# Shaping an antibody to a charged patch of helix and loop

A surface with arginines and glutamates side by side poses an awkward problem for a binder. A charge that suits one residue may repel its neighbor, and every polar group that is buried needs compensation for the water it loses. Here an antibody Fv faces such a site, built from helices and a connecting loop, on a phage tail assembly chaperone-like domain-containing protein. The structures and binding changes described are all computational predictions, not experimental observations.

Target sequence: MFASKSTRGFYDAEIHGVSLIPDDAIEISAEYHAELLAGESEGKIITWRDDGLPVLVDPPPPSDEVLAAVERAWRDQRLSETDGVVARHRDEQEEGSEATLAARQYSELQAYRRALRNWPESGEFPLIDHRPAAPPWLAEQTQ

Starting antibody: VH: QVQLVQSGAEVKKPGSSVKVSCKASGGTFTDNDVHWVRQAPGQGLEWIGRIDPYDGDTNYNQKFKGRATITADKSTSTAYMELSSLRSEDTAVYYCARGGFDDDGFLAYWGQGTLVTVSS VL: QIQLTQSPSSLSASVGDRVTITCSASSSVEDLYWYQQKPGKAPKAWIYYADKLASGVPSRFSGSGSGTDYTLTISSLQPEDFATYYCQQYYYIPHTFGGGTKVEIK

A model of the two together, with the target as the first chain:
Amino acid sequence: MFASKSTRGFYDAEIHGVSLIPDDAIEISAEYHAELLAGESEGKIITWRDDGLPVLVDPPPPSDEVLAAVERAWRDQRLSETDGVVARHRDEQEEGSEATLAARQYSELQAYRRALRNWPESGEFPLIDHRPAAPPWLAEQTQ
Amino acid sequence: QVQLVQSGAEVKKPGSSVKVSCKASGGTFTDNDVHWVRQAPGQGLEWIGRIDPYDGDTNYNQKFKGRATITADKSTSTAYMELSSLRSEDTAVYYCARGGFDDDGFLAYWGQGTLVTVSS
Amino acid sequence: QIQLTQSPSSLSASVGDRVTITCSASSSVEDLYWYQQKPGKAPKAWIYYADKLASGVPSRFSGSGSGTDYTLTISSLQPEDFATYYCQQYYYIPHTFGGGTKVEIK
Repeated sequence: MFASKSTRGFYDAEIHGVSLIPDDAIEISAEYHAELLAGESEGKIITWRDDGLPVLVDPPPPSDEVLAAVERAWRDQRLSETDGVVARHRDEQEEGSEATLAARQYSELQAYRRALRNWPESGEFPLIDHRPAAPPWLAEQTQ
Repeated sequence: QVQLVQSGAEVKKPGSSVKVSCKASGGTFTDNDVHWVRQAPGQGLEWIGRIDPYDGDTNYNQKFKGRATITADKSTSTAYMELSSLRSEDTAVYYCARGGFDDDGFLAYWGQGTLVTVSS
Repeated sequence: QIQLTQSPSSLSASVGDRVTITCSASSSVEDLYWYQQKPGKAPKAWIYYADKLASGVPSRFSGSGSGTDYTLTISSLQPEDFATYYCQQYYYIPHTFGGGTKVEIK
């Protein structure tokens, strides 16, 4: 098995033929190639040393902009998932039906949704460990 | 501290419309519902409807559906209630009110009230 | 719609008296709320979740009840308690208020 820095590719002499292997390629074991692919599948990045040897490195941390986008998407999804619970409760009130949620539970849901709406403006945004916490009972009410 | 300041008293003729404003300050305008409640002279309290200023979602007392329109303007932190086809029975003090920190249905904060007089 | 019937509609009592006001709902409601209103003023939030005092409400006030039957009690009436008291439910739309109980000091 051969690895080329110039093409950032891997070559097998029996498959590609010797003339198709780049001149800068170095020989690596099949086991080392499998280690590189396994690391890449786990989220590491293959990079190339000056001597032509491919190695695994950790990816750079996400930018603040990327982290903020992820947290806004998470927040929007939580609001979307609870819209139906709010709509059901309001329909039940209008019909005079016995509500699925107690009035206190509905108030807790509204407080949670307010915290979600304000998440981007919070001093803890975009820290994942500081996300607004859902009421414990809410998991039974969403799909 | 949350405060609600309403527009001034109005005198209207039957068949006309009135629009009452409610400017909120303190806290975050989009955090709680704005409710409208009226009180005819010497009478009790009557709920008209509500709006969620975040998304504009409304509910109305069926008695006023078709005549009452509740809106909110996020940019000015102001809610409005418009009542059309006015009758003498609509003479009342009109209040805006807001839910508290942990309960949107418990009217923790009230405006000073707006007297609307409907007379021919 | 849920009707809330308050009793009595008015009462007269002396400073120091124990006063009890009732609110009966036409159907079961989860929680009931109370407001105090003085003449010429907006209502004030008074009791929430049937038995919790709003901020600044004196400890001589208490609330109790569940289902259809609720009470507001003043353990020792003071001159500043002269007002009209309203119960409210928001479990069903339209949200409704009781007819009020006017408390007068002798």

HC and LC mark residues of the antibody's heavy and light chains, and residues without a chain label belong to the target. Numbering runs sequentially along each chain and follows no antibody convention. Each variant is built from, and compared with, the parent, meaning the best design up to that point.

## 1. HC T28Q + HC D57F

HC T28Q + HC D57F improves predicted binding, and this variant becomes the parent. In CDR-H2, HC D57 forms a salt bridge with target R90, whereas the new phenylalanine rests against that arginine. Nearby HC D55 takes up a salt bridge to R90, although a backbone hydrogen bond between LC I93 and Q93 is lost.

Arginine's flat, charged head can accept both an aromatic neighbor and an acidic partner, which may explain the gain. HC position 28 only skirts the target with either side chain, but the two substitutions are not tested apart.

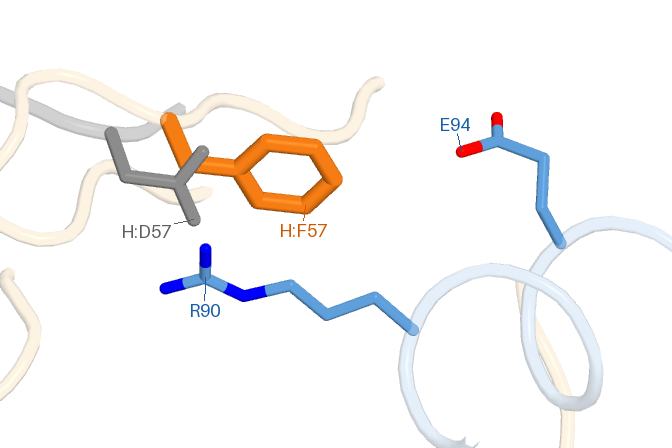
HC D57F beside target R90 and E94, with the old side chain gray, the new one orange and target residues blue, as in all the close-ups. Each close-up shows one of several predicted models, with close polar atoms joined by dashes; the text counts only contacts that most of the models share.

## 2. HC F57G

HC F57G is predicted to weaken binding, so the parent stays. Glycine has no side chain to lay against R90, and only a trace of the contact remains. This single substitution suggests that the ring contributes, though glycine may also loosen the CDR backbone.

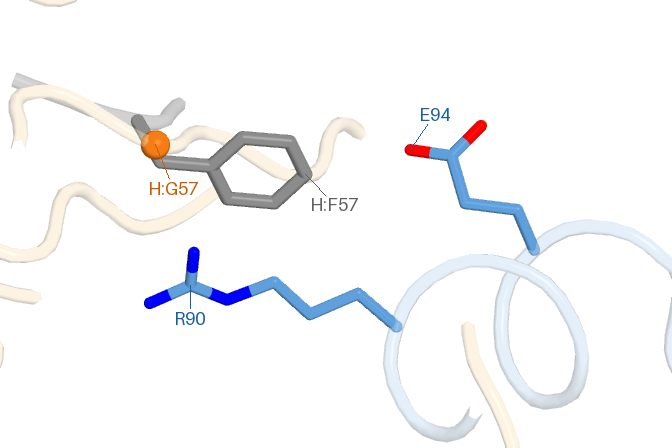
HC F57G with target R90 and E94.

## 3. HC Q28T + HC F57E + HC G100D

With HC Q28T + HC F57E + HC G100D, predicted binding is greatly reduced, and the variant is set aside. No reliable bound structure emerges, so any explanation rests on the parent's contacts.

The glutamate removes the ring beside R90, while HC Q28T restores the starting residue at the rim. HC G100 has no lasting target contact, but an aspartate there could distort CDR-H3 or crowd its other negative charges. The loss cannot be assigned to any one substitution.

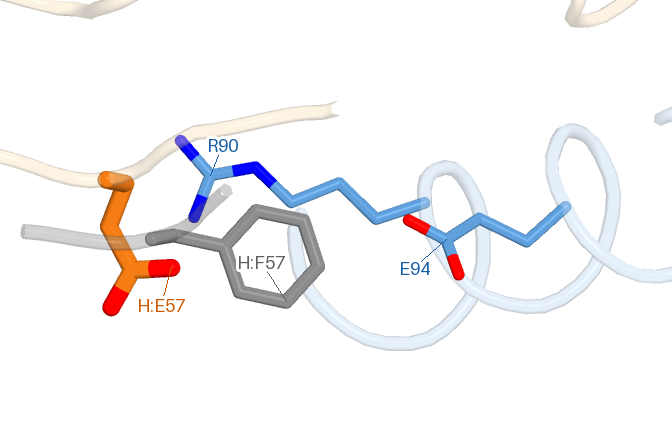
HC F57E shown against target R90 and E94.

## 4. HC D102S

HC D102S leaves predicted binding essentially unchanged and is not kept. The aspartate, in CDR-H3, only grazes S107, and the serine makes similarly faint contact with S107 and R114. In this parent the acid has no salt bridge to the target, so there seems to be little to lose.

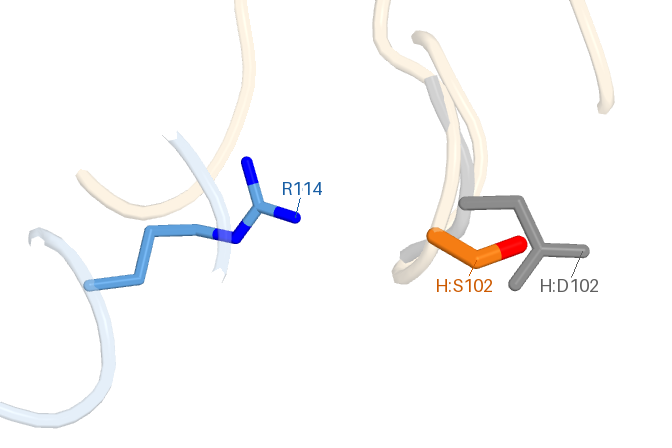
HC D102S near target R114.

## 5. HC N59E + LC E30A

Predicted binding is sharply reduced by HC N59E + LC E30A, and the parent is retained. In the parent, HC N59 of CDR-H2 hydrogen-bonds to E94, and LC E30 of CDR-L1 lies against A103. The variant cannot be placed on the target with confidence.

Asparagine can donate a hydrogen bond to a carboxylate, whereas glutamate would set one negative charge against another. That repulsion is a plausible cause, but shortening LC E30 may also cost contact.

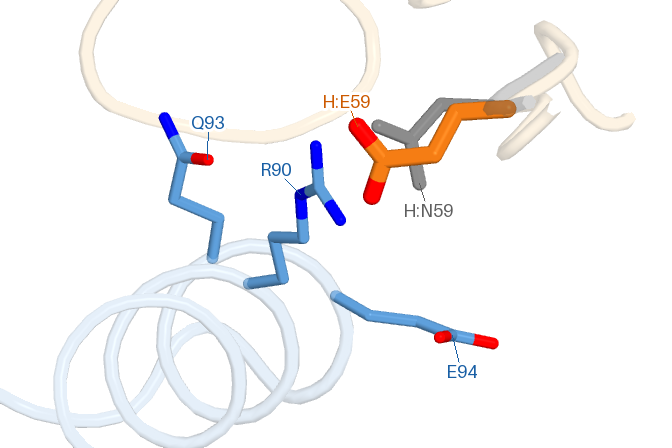
HC N59E with target R90, Q93 and E94.

## 6. HC N59H + HC D103V + LC E30Y

HC N59H + HC D103V + LC E30Y is predicted to strengthen binding greatly, and all three pass into the new parent. The histidine gives up the bond to E94, instead bonding to the backbone of R90 and leaning on R90 and Q93. The valine, like the aspartate before it, hardly reaches S107. The tyrosine loses the glutamate's contact with A103 and only brushes E98 in this structure.

Contacts shift elsewhere too. HC D102 replaces HC D104 as the salt-bridge partner of R114, while HC D104 settles against Y106 and bonds through its backbone to S107. The backbone bond from HC F101 to R114 disappears, as does the salt bridge from LC D31 to R104.

The substituted residues' own contacts do not explain so large a gain. Removing acids that lack a charged partner on the target might ease the cost of shedding water, but the credit belongs to the set.

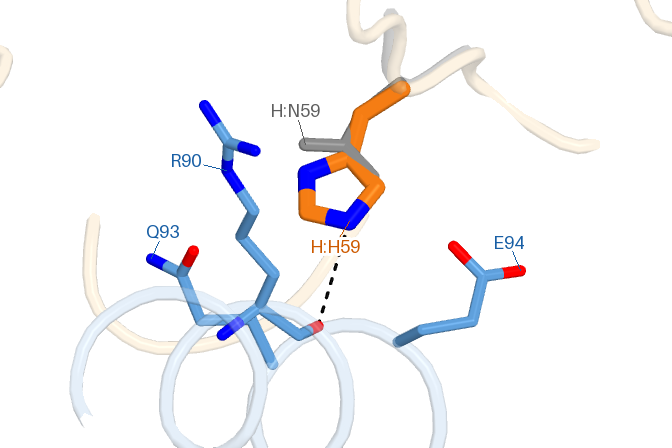
HC N59H among target R90, Q93 and E94.

## 7. HC D55I

HC D55I greatly reduces predicted binding and is dropped. Isoleucine cannot replace the aspartate's salt bridge and scarcely meets R90. The neighbors suffer as well: HC F57 no longer rests on R90, and HC H59 loses its bond to that residue's backbone.

A new salt bridge from HC D33 to R90 does not make up the difference. HC D55 therefore seems to supply charge in a particular place, perhaps holding the arginine where the rest of CDR-H2 can reach it.

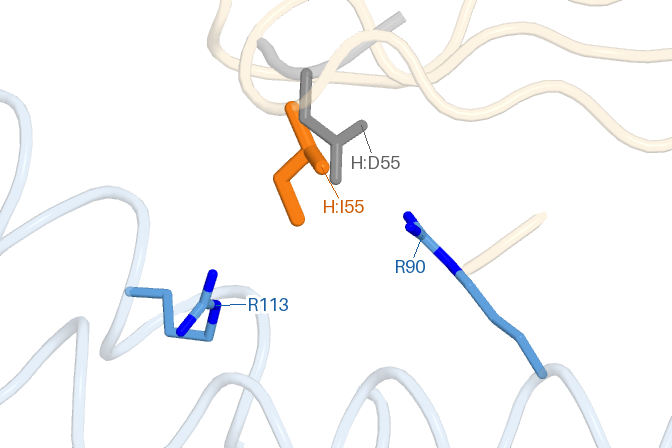
HC D55I with target R90 and R113.

## 8. HC H59N

Predicted binding is improved by HC H59N, which gives the next parent. Restoring asparagine exchanges the histidine's contacts with R90 and Q93 for the hydrogen bond to E94. LC Y91 also gains contact with H89 and E92, including a bond to the E92 backbone, while HC D104 loses some contact with S107.

A compact donor facing E94 appears to suit this position better than histidine. The gain in variant 6 thus probably comes from one or both of its other substitutions, a reminder that a favorable combination can carry an unfavorable member.

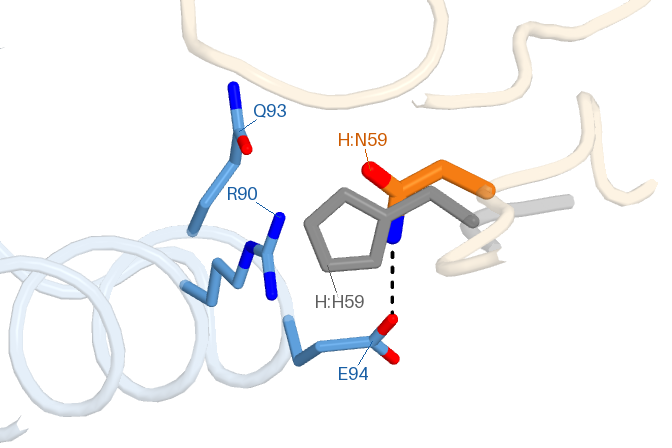
HC H59N alongside target R90, Q93 and E94.

## 9. HC V103L + LC Y30S

HC V103L + LC Y30S is predicted to weaken binding severely, so neither is kept. In the current parent, LC Y30 is much more engaged than in variant 6. It nestles among H89, A99, A102 and A103 and hydrogen-bonds to the backbone of L101, A102 and A103. Serine keeps only the contact with A102 and A103 and the bond to A103. At HC position 103, a glancing contact moves from S107 to R114.

The HC D102 salt bridge to R114 also goes, along with the contacts of HC D104 with Y106 and LC D31 with A103, although HC F101 gains a hold on R114 and A115. Losing a ring that spans the target loop is a likely cause, but the leucine may also disturb CDR-H3.

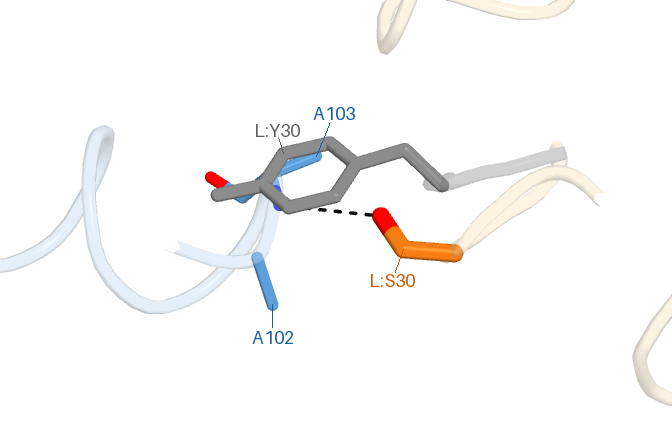
LC Y30S near target A102 and A103, with the old binder laid onto the new pose.

## 10. HC Y54Q

With HC Y54Q, predicted binding is about the same, and the parent stands. The CDR-H2 tyrosine lies along R117, and glutamine preserves that contact while adding a hydrogen bond. An extra bond need not bring a net gain, perhaps because it only replaces bonds to water or offsets the loss of the ring.

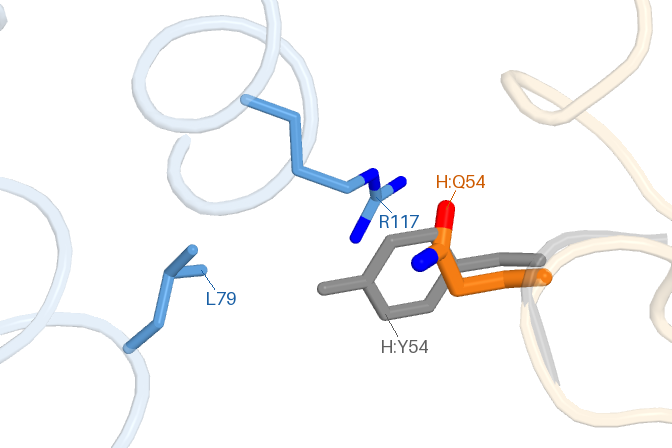
HC Y54Q with target L79 and R117.

## 11. HC N32Y + LC Y91T

HC N32Y + LC Y91T reduces predicted binding and is not carried forward. In CDR-H1, the new tyrosine turns a faint contact with R114 into a firmer one. In CDR-L3, the parent's LC Y91 fits against H89, E92, Q93 and A99 and bonds to the backbone of E92, Q93, S97 and A99. Threonine retains only a slight touch on Q93.

LC Y90 and LC I93 gain backbone hydrogen bonds to Q93, apparently too little to compensate. The contacts point toward the light-chain substitution, though this pair alone cannot establish that.

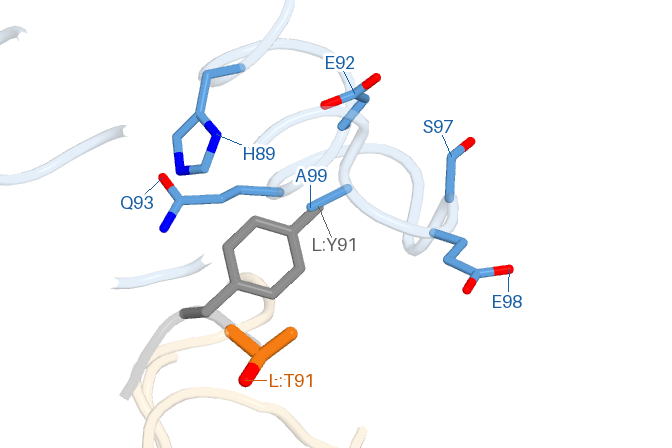
LC Y91T with target H89, E92, Q93, S97, E98 and A99.

## 12. HC N59S

HC N59S makes no appreciable difference to predicted binding, so asparagine stays. Serine keeps the hydrogen bond to E94, while LC Y91 loses its bond to the Q93 backbone at no evident cost. Together with the histidine and glutamate variants, this suggests a preference for a small, neutral hydrogen-bond donor.

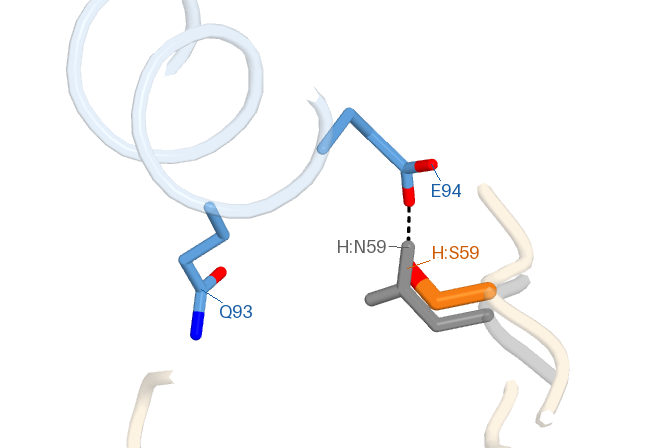
HC N59S beside target Q93 and E94.

## 13. HC D102Q + HC V103Q

Predicted binding is reduced with HC D102Q + HC V103Q, leaving the parent in place. HC D102 now sits against A111 and forms a salt bridge with R114, whereas glutamine only skims S107 and R114. HC position 103 remains marginal beside S107.

The lost charge pair is the likelier explanation, though it is not isolated. It also fits variant 4, where the same aspartate has no such bridge to lose. A position's tolerance can depend on the parent in which it is tested.

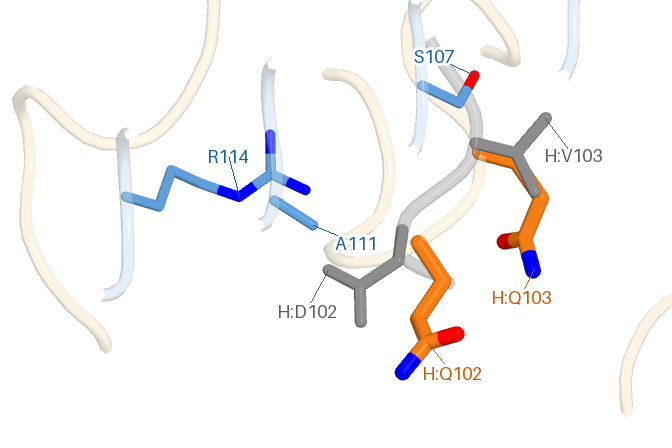
HC D102Q + HC V103Q with target S107, A111 and R114.

## 14. LC Y91T

On its own, LC Y91T is predicted to weaken binding, and the tyrosine is retained. As in variant 11, its broad contact with the helix end and loop shrinks to a light touch on Q93, and LC Y90 and LC I93 gain backbone bonds. This substitution is therefore enough to cause a comparable loss without HC N32Y. Since it removes both the ring and the hydroxyl at its tip, it does not show which matters.

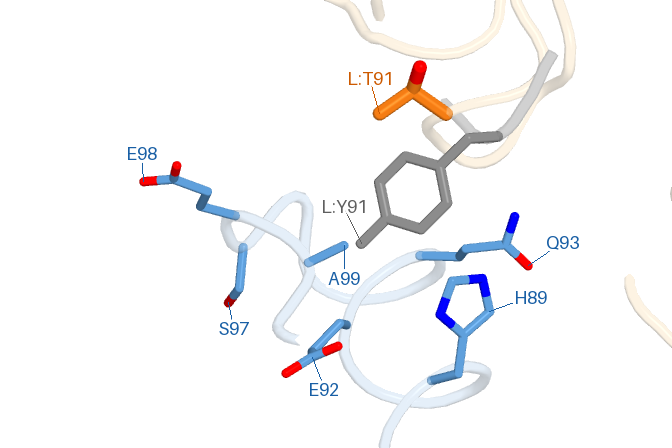
LC Y91T amid target H89, E92, Q93, S97, E98 and A99.

## 15. LC Y91F

LC Y91F leaves predicted binding roughly unchanged and is not adopted. Phenylalanine still fits against H89, E92, Q93 and A99, and its own backbone still bonds to Q93, but the hydroxyl's bonds to the target backbone vanish. Set beside threonine, this implies that the ring's bulk and shape provide most of the benefit.

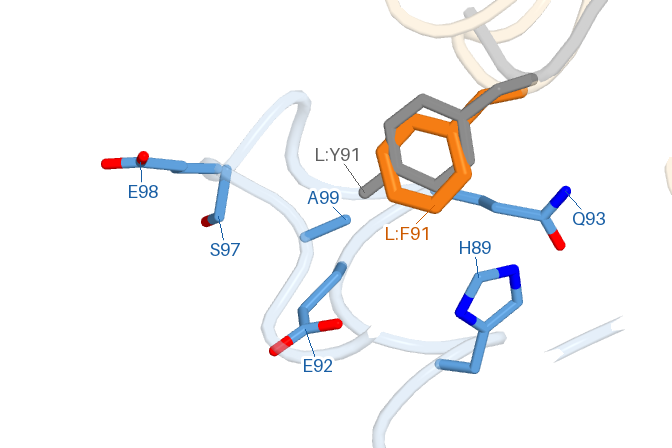
LC Y91F with target H89, E92, Q93, S97, E98 and A99.

## 16. HC T30Q + HC N32Q

Predicted binding holds about steady with HC T30Q + HC N32Q, and the parent is kept. The backbone bond from HC T30 to R117 fades to a faint contact, while HC position 32 stays at the fringe of R114. These CDR-H1 positions appear tolerant, although opposing effects could cancel.

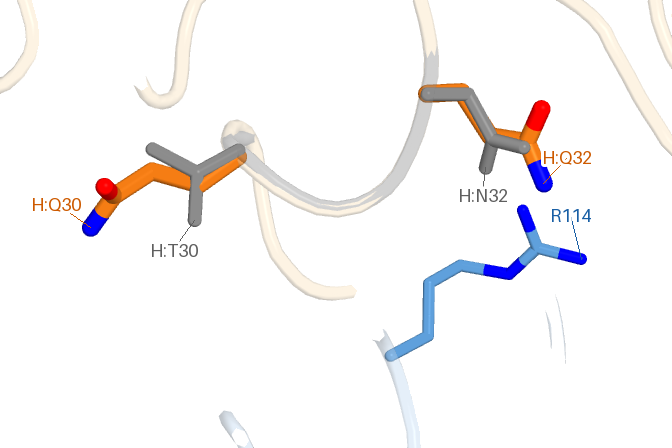
HC T30Q + HC N32Q near target R114.

## The resulting design and what the target wants

The best design is variant 8, which differs from the start by HC T28Q + HC D57F + HC D103V + LC E30Y. Its predicted binding is greatly improved over the starting antibody, and its interface is modelled with confidence.

Final antibody: VH: QVQLVQSGAEVKKPGSSVKVSCKASGGQFTDNDVHWVRQAPGQGLEWIGRIDPYDGFTNYNQKFKGRATITADKSTSTAYMELSSLRSEDTAVYYCARGGFDVDGFLAYWGQGTLVTVSS VL: QIQLTQSPSSLSASVGDRVTITCSASSSVYDLYWYQQKPGKAPKAWIYYADKLASGVPSRFSGSGSGTDYTLTISSLQPEDFATYYCQQYYYIPHTFGGGTKVEIK

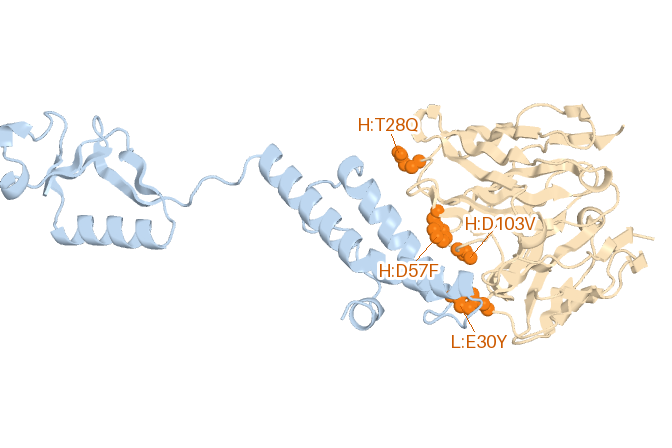
The whole final complex, with the target pale blue, the binder pale orange and the side chains that differ from the start as orange spheres.

Around target R90, the predictions favor an acid at HC 55 together with an aromatic ring at HC 57. Next door, E94 is best met by a small, neutral donor at HC 59, either asparagine or serine. An acid at HC 102 appears useful once it pairs with R114.

Along the helix end and loop from H89 to A103, the predictions favor aromatic side chains from the light chain. Tyrosine and phenylalanine serve about equally at LC 91. Tyrosine is the best-supported choice at LC 30, as is valine at HC 103, though both are tested only in combinations. HC 54 accepts glutamine, and so do HC 30 and HC 32 together.

The predictions argue against removing the charge at HC 55 or shrinking the rings at HC 57 and LC 91. With less certainty, they also disfavor a small residue at LC 30, an acid facing E94, and acids introduced together at HC 57 and HC 100.